The target was VapC, a ribonuclease from Pseudomonadota bacteria. The site was a patch of helices and adjoining loops, where nonpolar side chains lay among charged ones.

Target sequence: MKYLLDTNAISHALKFPAGPVGRRLFEEDADALCTSIVVVAELRFGYMRRGSERLKRDVETLVGSLDILPWESPAEWKYAELRLALERAGTPIGQMDMLIAAHALALDAVVVTANEREFAQVPGLKVENWERD

Starting minibinder, 75 residues: MEEEIEEELEELEEEMLEALRDGDREEVWELLLEFLELLKDNIDEEEARNRFLIEIIKLRKVREEIKEEEEEEEE

Folding the sequences together gives this model.
């Protein structure tokens, strides 16, 4: 089982490293955990915008311990399919969330996120919320 | 940070590594929580969280090394 950590899951682990997401990070094997280059881009923008050297250090320490996967084929096929499905269902989600969902679908990975309501609208996507679990 | 506190952190880490080799993941987590509490009592909270995160990453790396050793022994 491969778990792709979303931006808010990583952020929660940084803020509460002894919390439930942090414990799962400790417990899961290294080869079971990954994140998307898209997620890393969001995290880097976040600490650059804040101008916090401490946040930069923490983000880079944690993401450096994860398998950061490139956004590549067949993610573009998954993206087009899911975007069309969401459009037809009248249930739009954020653009970054669509990229992350497409990435997880291409990898057959579980998205780990606190934003489960948004991601659950994507057909065929496996979603877990480690803050609840 | 005082030398005595650093020695206590080192002792906790040794216990964590021993528990990790024994496969007692619950014990490792409990020792990690003690490690965090000792840090929070002695250094600023943001730095304590960073050192705790670094410790988690170290232990995951050691666990991977233990798995590799066990796989080689099965050959």
């Amino acid at each position: 089982m491969k778990y792709l950590l979303d931006t808010n899951a990583i952020s929660h682990a940084l803020k509460f490293p002894a919390g439930p997401v942090g414990r799962r990070l400790f417990e899961e094997d290294a080869d079971a955990l990954c994140t998307s280059i898209v997620v890393v881009a969001e995290l880097r923008f976040g600490y650059m915008r804040r101008g916090s050297e401490r946040l930069k250090r923490d983000v880079e320490t944690l993401v450096g311990s994860l398998d950061i996967l490139p956004w590549e084929s067949p993610a573009e096929w998954k993206y087009a399919e899911l975007r069309l499905a969401l459009e037809r269902a009248g249930t739009p989600i954020g653009q970054m969330d669509m990229l992350i969902a497409a990435h997880a679908l291409a990898l057959d990975a579980v998205v780990v996120t606190a934003n489960e309501r948004e991601f659950a609208q994507v057909p065929g996507l496996k979603v877990e919320n480690w803050e609840r679990d | 940070m005082e030398e005595e506190i650093e020695e206590e952190l080192e002792e906790l880490e040794e216990e964590m590594l021993e528990a990790l080799r024994d496969g007692d993941r619950e014990e490792v987590w409990e020792l990690l929580l003690e490690f965090l509490e000792l840090l929070k009592d002695n250094i600023d909270e943001e730095e304590a969280r960073n050192r705790f995160l670094i410790e988690i990453i170290k232990l995951r790396k050691v666990r991977e090394e233990i798995k590799e050793e066990e796989e080689e022994e099965e050959e």

All structures and binding effects here were predicted by a model, and none was measured in an experiment. Each variant was built on the best design so far, the baseline. Binder residues go by position, while names such as F26 always belong to the target.

The first variant changed G to N at position 23, a loop residue with no steady target contact. Against the baseline, it was predicted to bind about equally well. The asparagine found no lasting partner either, which probably explained the indifference, and the glycine stayed.

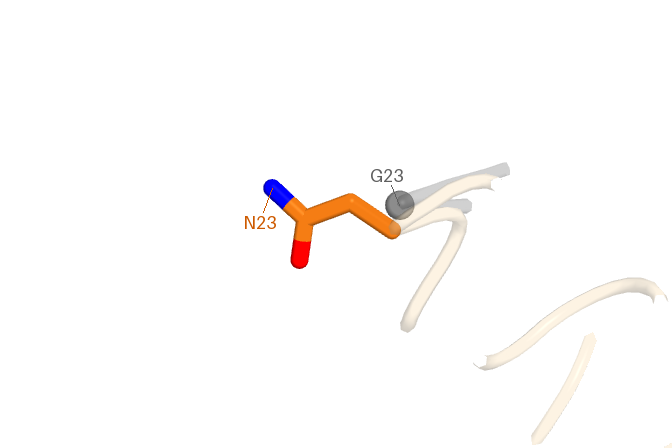
G to N at position 23, with old in gray and new in orange; target residues, blue in close-ups, were too distant to draw. Only one of the repeated predictions is pictured each time, with dashes for its possible hydrogen bonds; the description keeps to bonds found in a majority of the models.

Next came L to E at position 53 and R to K at position 60, both in helix 3. The leucine had rested against T61 and L62, while the arginine touched F26 and hydrogen-bonded to S65 and the L25 backbone. Per the model, the pair severely impaired recognition, and it was dropped. The glutamate sat near D58, where like charges probably repelled, and the lysine lacked the S65 bond. Either could have contributed.

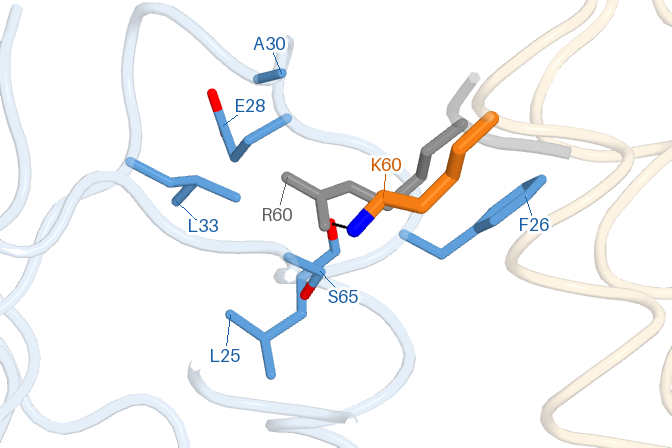
R to K at position 60, with target residues including L25, F26 and S65.

L to I at position 33, which grazed A18 from helix 2, was paired with L to Y at position 53, beside T61 and L62. What they did was reduce predicted binding, so both leucines stayed. The isoleucine settled against A18, and the tyrosine reached L14, P17 and L62, hydrogen-bonding to the A13 and L14 backbones. Position 52 lost A18, however, suggesting that the bulky ring may have disturbed its neighbors.

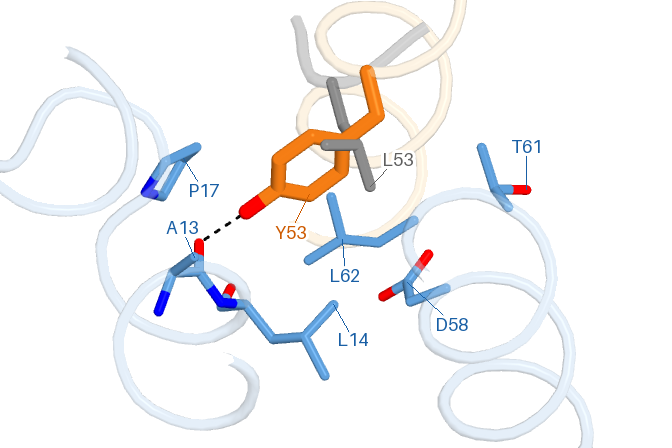
L to Y at position 53, with target residues including A13, L14, P17 and L62.

Another variant combined W to Q at position 29 with E to G at position 64. The helix 2 tryptophan had covered A18, R23 and F26, whereas the helix 3 glutamate only brushed A30. Predicted affinity fell far below the baseline, and the pair was discarded. The model could not place this binder reliably, so there were no new contacts to read. Losing a broad aromatic surface was a plausible cause, though glycine can also weaken a helix.

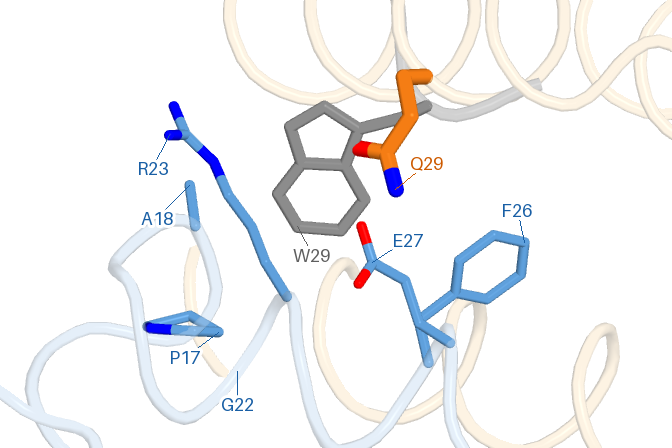
W to Q at position 29, with target residues including A18, R23 and F26.

N to H at position 50 replaced a helix 3 residue that leaned on R57 and hydrogen-bonded to D58. The result was predicted to be a better binder and became the baseline. Histidine hydrogen-bonded to both R57 and D58 and lay against R57 and T61. Its ring probably suited this charged patch by adding surface while remaining polar.

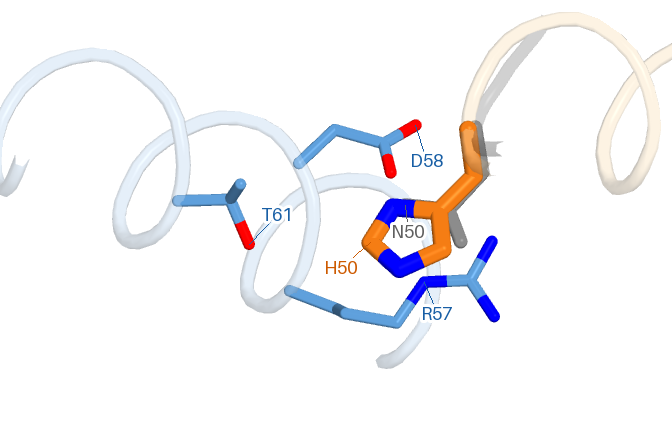
N to H at position 50, with target residues R57, D58 and T61.

E to Q at position 47, a helix 3 salt-bridge partner of R57, came with L to K at position 53, next to T61 and L62. Per the model, recognition suffered badly, and neither was kept. The glutamine had no steady contact, and loop position 44 lost its bridge to R54. The lysine reached L14 and P17 and paired with D58, but that bridge may not have repaid the cost of putting a charge in partly nonpolar surroundings.

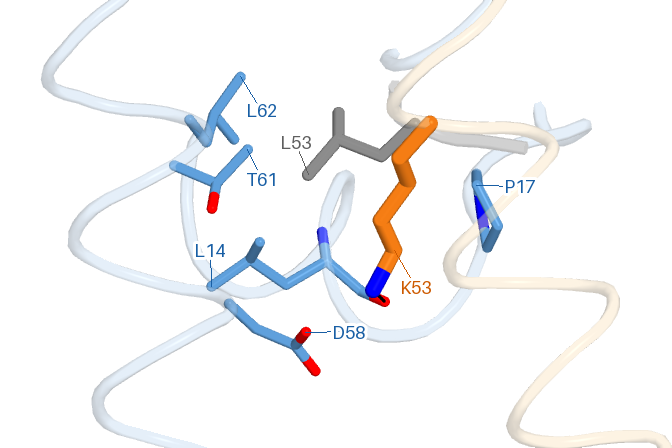
L to K at position 53, with target residues including L14, P17 and D58.

L to H at position 32 and R to Q at position 63 both involved F26. The leucine had touched it from helix 2, and the arginine had hydrogen-bonded to the F26 and E28 backbones from helix 3. Together they cut predicted binding sharply, and the baseline stood. Histidine still met F26, but glutamine barely reached it, and position 59 lost it. Both the missing bonds and a more polar neighbor for F26 may have hurt.

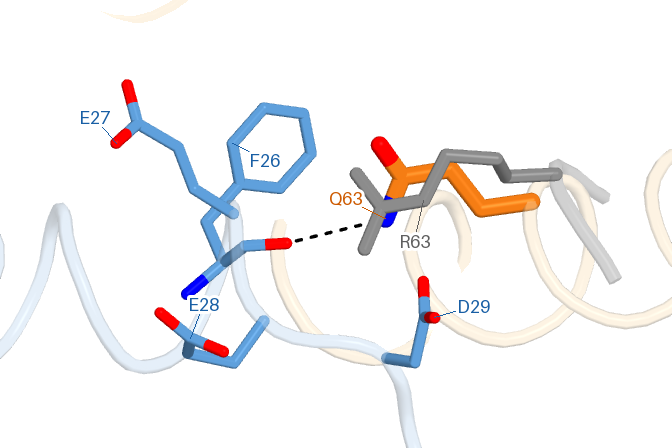
R to Q at position 63, with target residues F26, E27, E28 and D29.

R to K at position 63 then changed that backbone-binding arginine alone. Predicted affinity stayed near the baseline, which kept its arginine. Lysine bonded to the F26 and E27 backbones, suggesting that another long, positive hydrogen-bond donor could do the job.

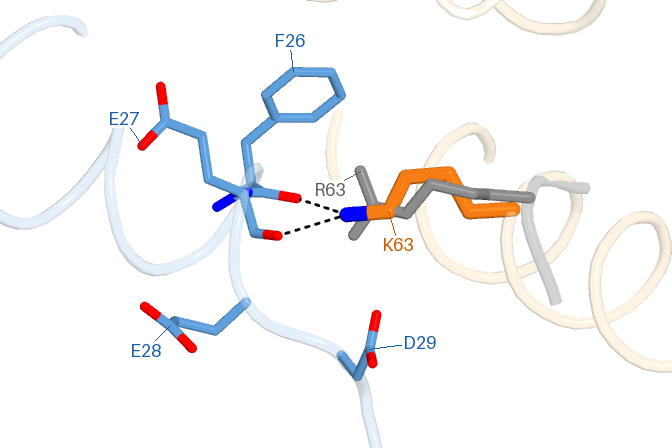
R to K at position 63, with target residues F26, E27, E28 and D29.

L to I at position 53 was tried with I to V at position 57, one helical turn away. The old residues had shared T61 and touched L62 and S65, respectively. Against the baseline, the variant was predicted to bind better, and both substitutions were carried forward. The new isoleucine contacted L14, P17, D58 and T61, the valine kept T61 and S65, and position 60 gained contacts with L25 and E28. Branched nonpolar side chains seemed to fit well here, though neither could be credited alone.

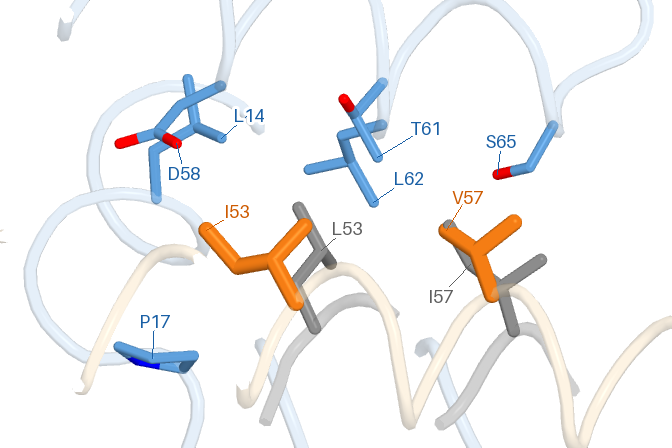
L to I at position 53 and I to V at position 57, with target residues including L14, P17, T61 and S65.

W to D at position 29, over A18, R23 and F26, was combined with F to L at position 52, which met P17 and A18 from helix 3. Per the model, this impaired recognition, and both aromatics stayed. Leucine kept both partners. Aspartate formed a salt bridge with R23 but gave up A18 and F26 and sat near the like-charged E27, probably a poor trade.

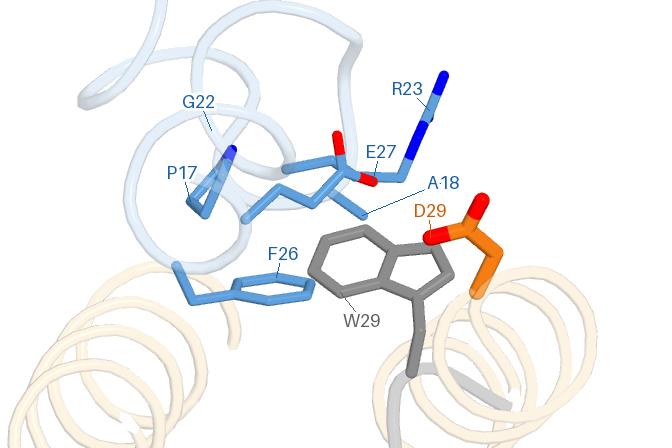
W to D at position 29, with target residues including R23, F26 and E27.

E to N at position 46 and K to R at position 67 lay toward opposite ends of helix 3. The glutamate had formed a salt bridge with R54, and the lysine with D29 and D31. Basically, the pair left predicted binding as it was, and it was not adopted. Arginine kept both bridges. Asparagine still touched R54, but the bridges from positions 44 and 46 vanished, hinting that they mattered little.

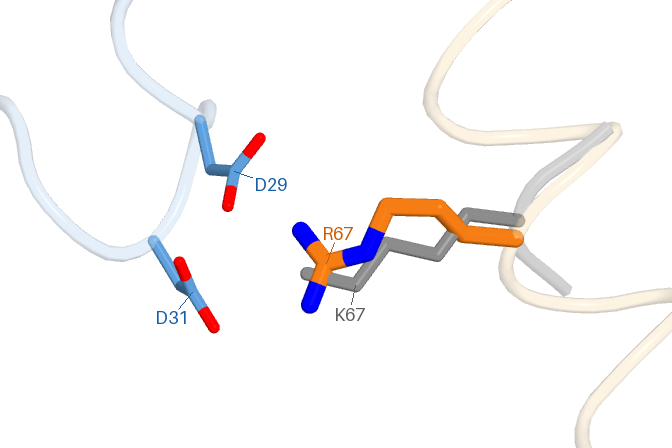
K to R at position 67, with target residues D29 and D31.

E to A at position 68 altered a helix 3 residue with no regular target partner. Computed affinity was roughly retained, and the baseline stood. Alanine had no partner either, consistent with a position outside the interface.

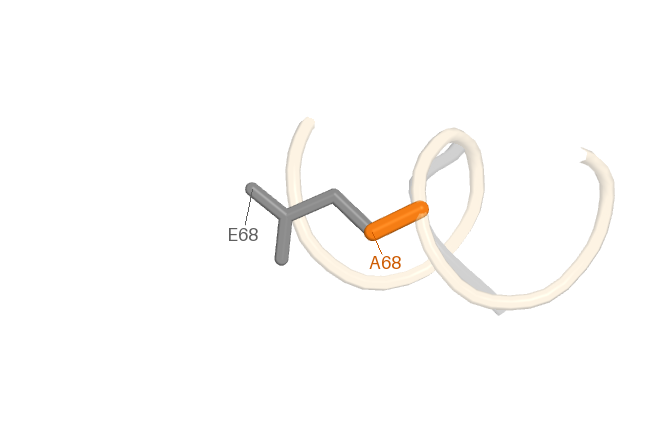
E to A at position 68, with no target residue near enough to draw.

E to Y at position 47, the partner of R57, accompanied E to R at position 64, which by now touched A30 and bonded to its backbone, close to the like-charged D29. This was predicted to make a poorer binder and was set aside. Tyrosine made no steady contact, arginine only skimmed A30 and S65, and position 60 lost its packing against L25 and F26. Those losses may have outweighed any relief of repulsion.

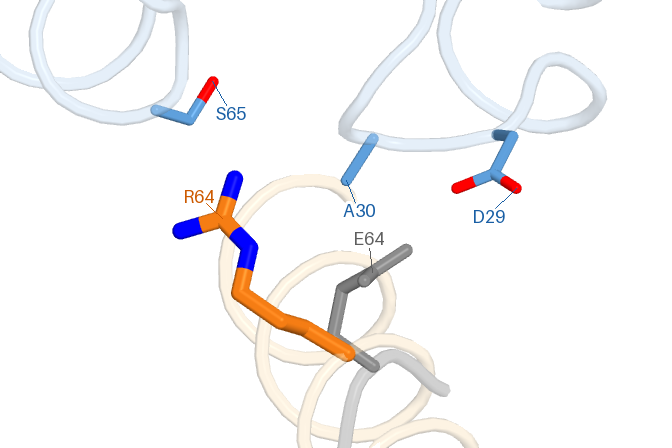
E to R at position 64, with target residues D29, A30 and S65.

E to R at position 46, which bridged to R54, came with F to D at position 52, which covered P17 and A18. Per the model, recognition was greatly impaired, and neither was kept. Arginine put a positive charge beside R54, aspartate held only P17, and positions 32 and 56 lost F26. Repulsion and a charge on a nonpolar patch were both plausible causes.

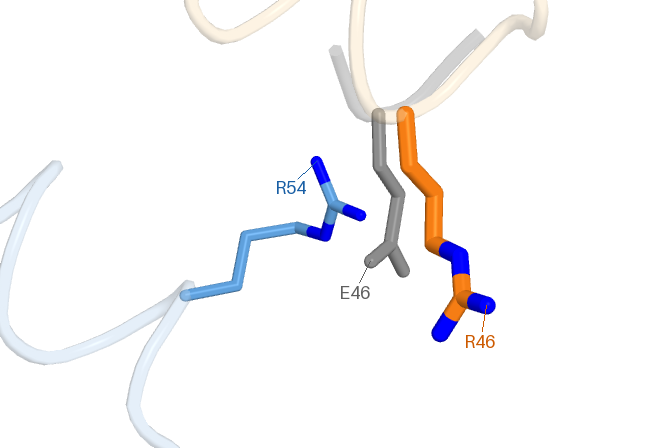
E to R at position 46, with target residue R54.

L to M at position 36, which brushed A18 from helix 2, was paired with I to H at position 56, which rested on F26 from helix 3. What they did was boost predicted binding, and both entered the baseline. Methionine only grazed P17 and A18, while histidine lay against L25 and F26 and hydrogen-bonded to the G22 backbone. A ring able to both pack and bond may have helped, but it was not tested alone, and other contacts shifted too.

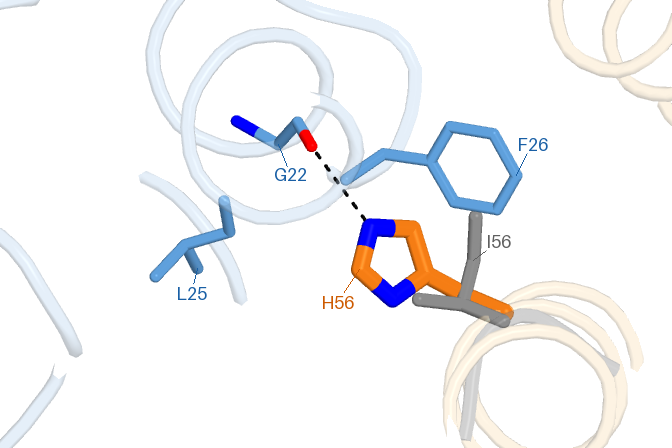
I to H at position 56, with target residues G22, L25 and F26.

K to Q at position 40, a helix 2 residue without a steady contact, joined R to K at position 63, still bonded to F26 and E28. Predicted affinity held about level, so the baseline stayed. Glutamine found no partner, and lysine bonded to the F26, E27 and E28 backbones, apparently standing in for arginine again.

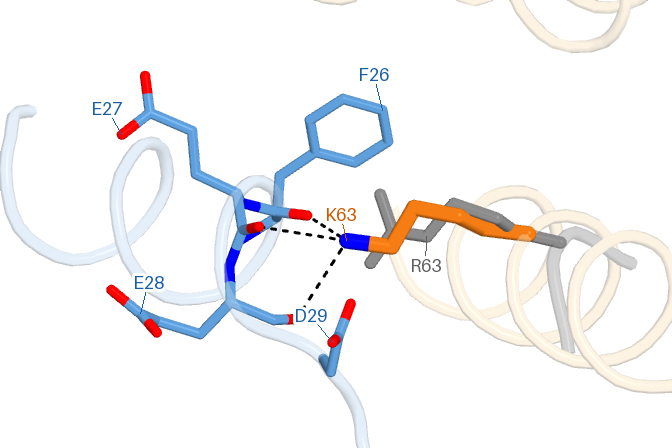
R to K at position 63, shown with target residues F26 through D29.

E to D at position 46 and E to A at position 47 replaced the salt-bridge partners of R54 and R57. Against the baseline, binding was predicted to be essentially unchanged, and the glutamates stayed. Aspartate touched R54 and alanine barely did. Both bridges were gone, so they had probably contributed little, as is common for charge pairs exposed to water.

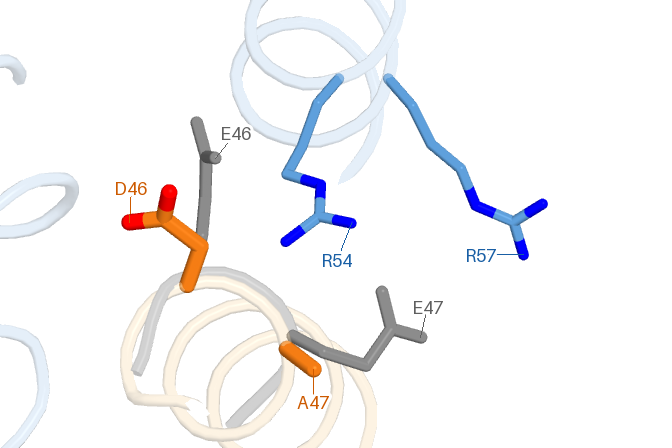
E to D at position 46 and E to A at position 47, with target residues R54 and R57.

The best design carried L to M at position 36, N to H at position 50, L to I at position 53, I to H at position 56 and I to V at position 57. It was predicted to bind far better than the starting design, with a confidently modelled interface.

Final sequence: MEEEIEEELEELEEEMLEALRDGDREEVWELLLEFMELLKDNIDEEEARHRFIIEHVKLRKVREEIKEEEEEEEE

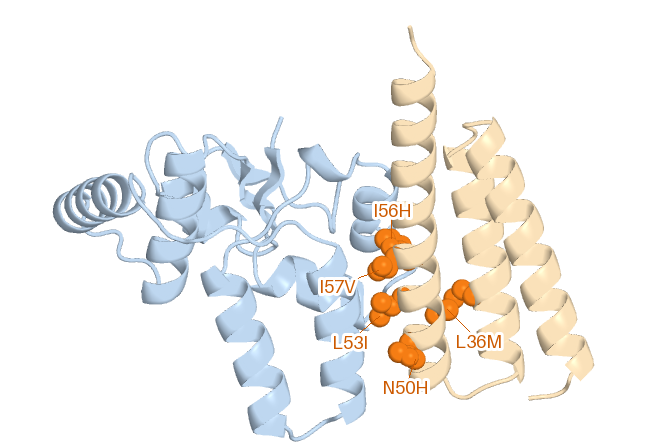
The final complex, with the target pale blue, the binder pale orange and the changed side chains as orange spheres.

Overall, the predictions favored a binder that covered F26 and the P17 and A18 loop, with aromatics at positions 29 and 52 and nonpolar support at positions 28 and 59. They preferred aliphatic side chains at positions 53 and 57, and histidines that could both pack and hydrogen-bond at positions 50 and 56, although only the gain at position 50 was isolated. Long, positive side chains completed the interface: arginine at position 60, and arginine or lysine at positions 63 and 67, facing the backbone and acidic residues from F26 to D31.

The salt bridges from positions 46 and 47 looked dispensable. The choices to avoid, all inferred from paired substitutions, were a charge or a bulky ring at position 53, small polar or acidic replacements for the two aromatics, a positive charge beside R54, and changes that loosened the contacts around F26.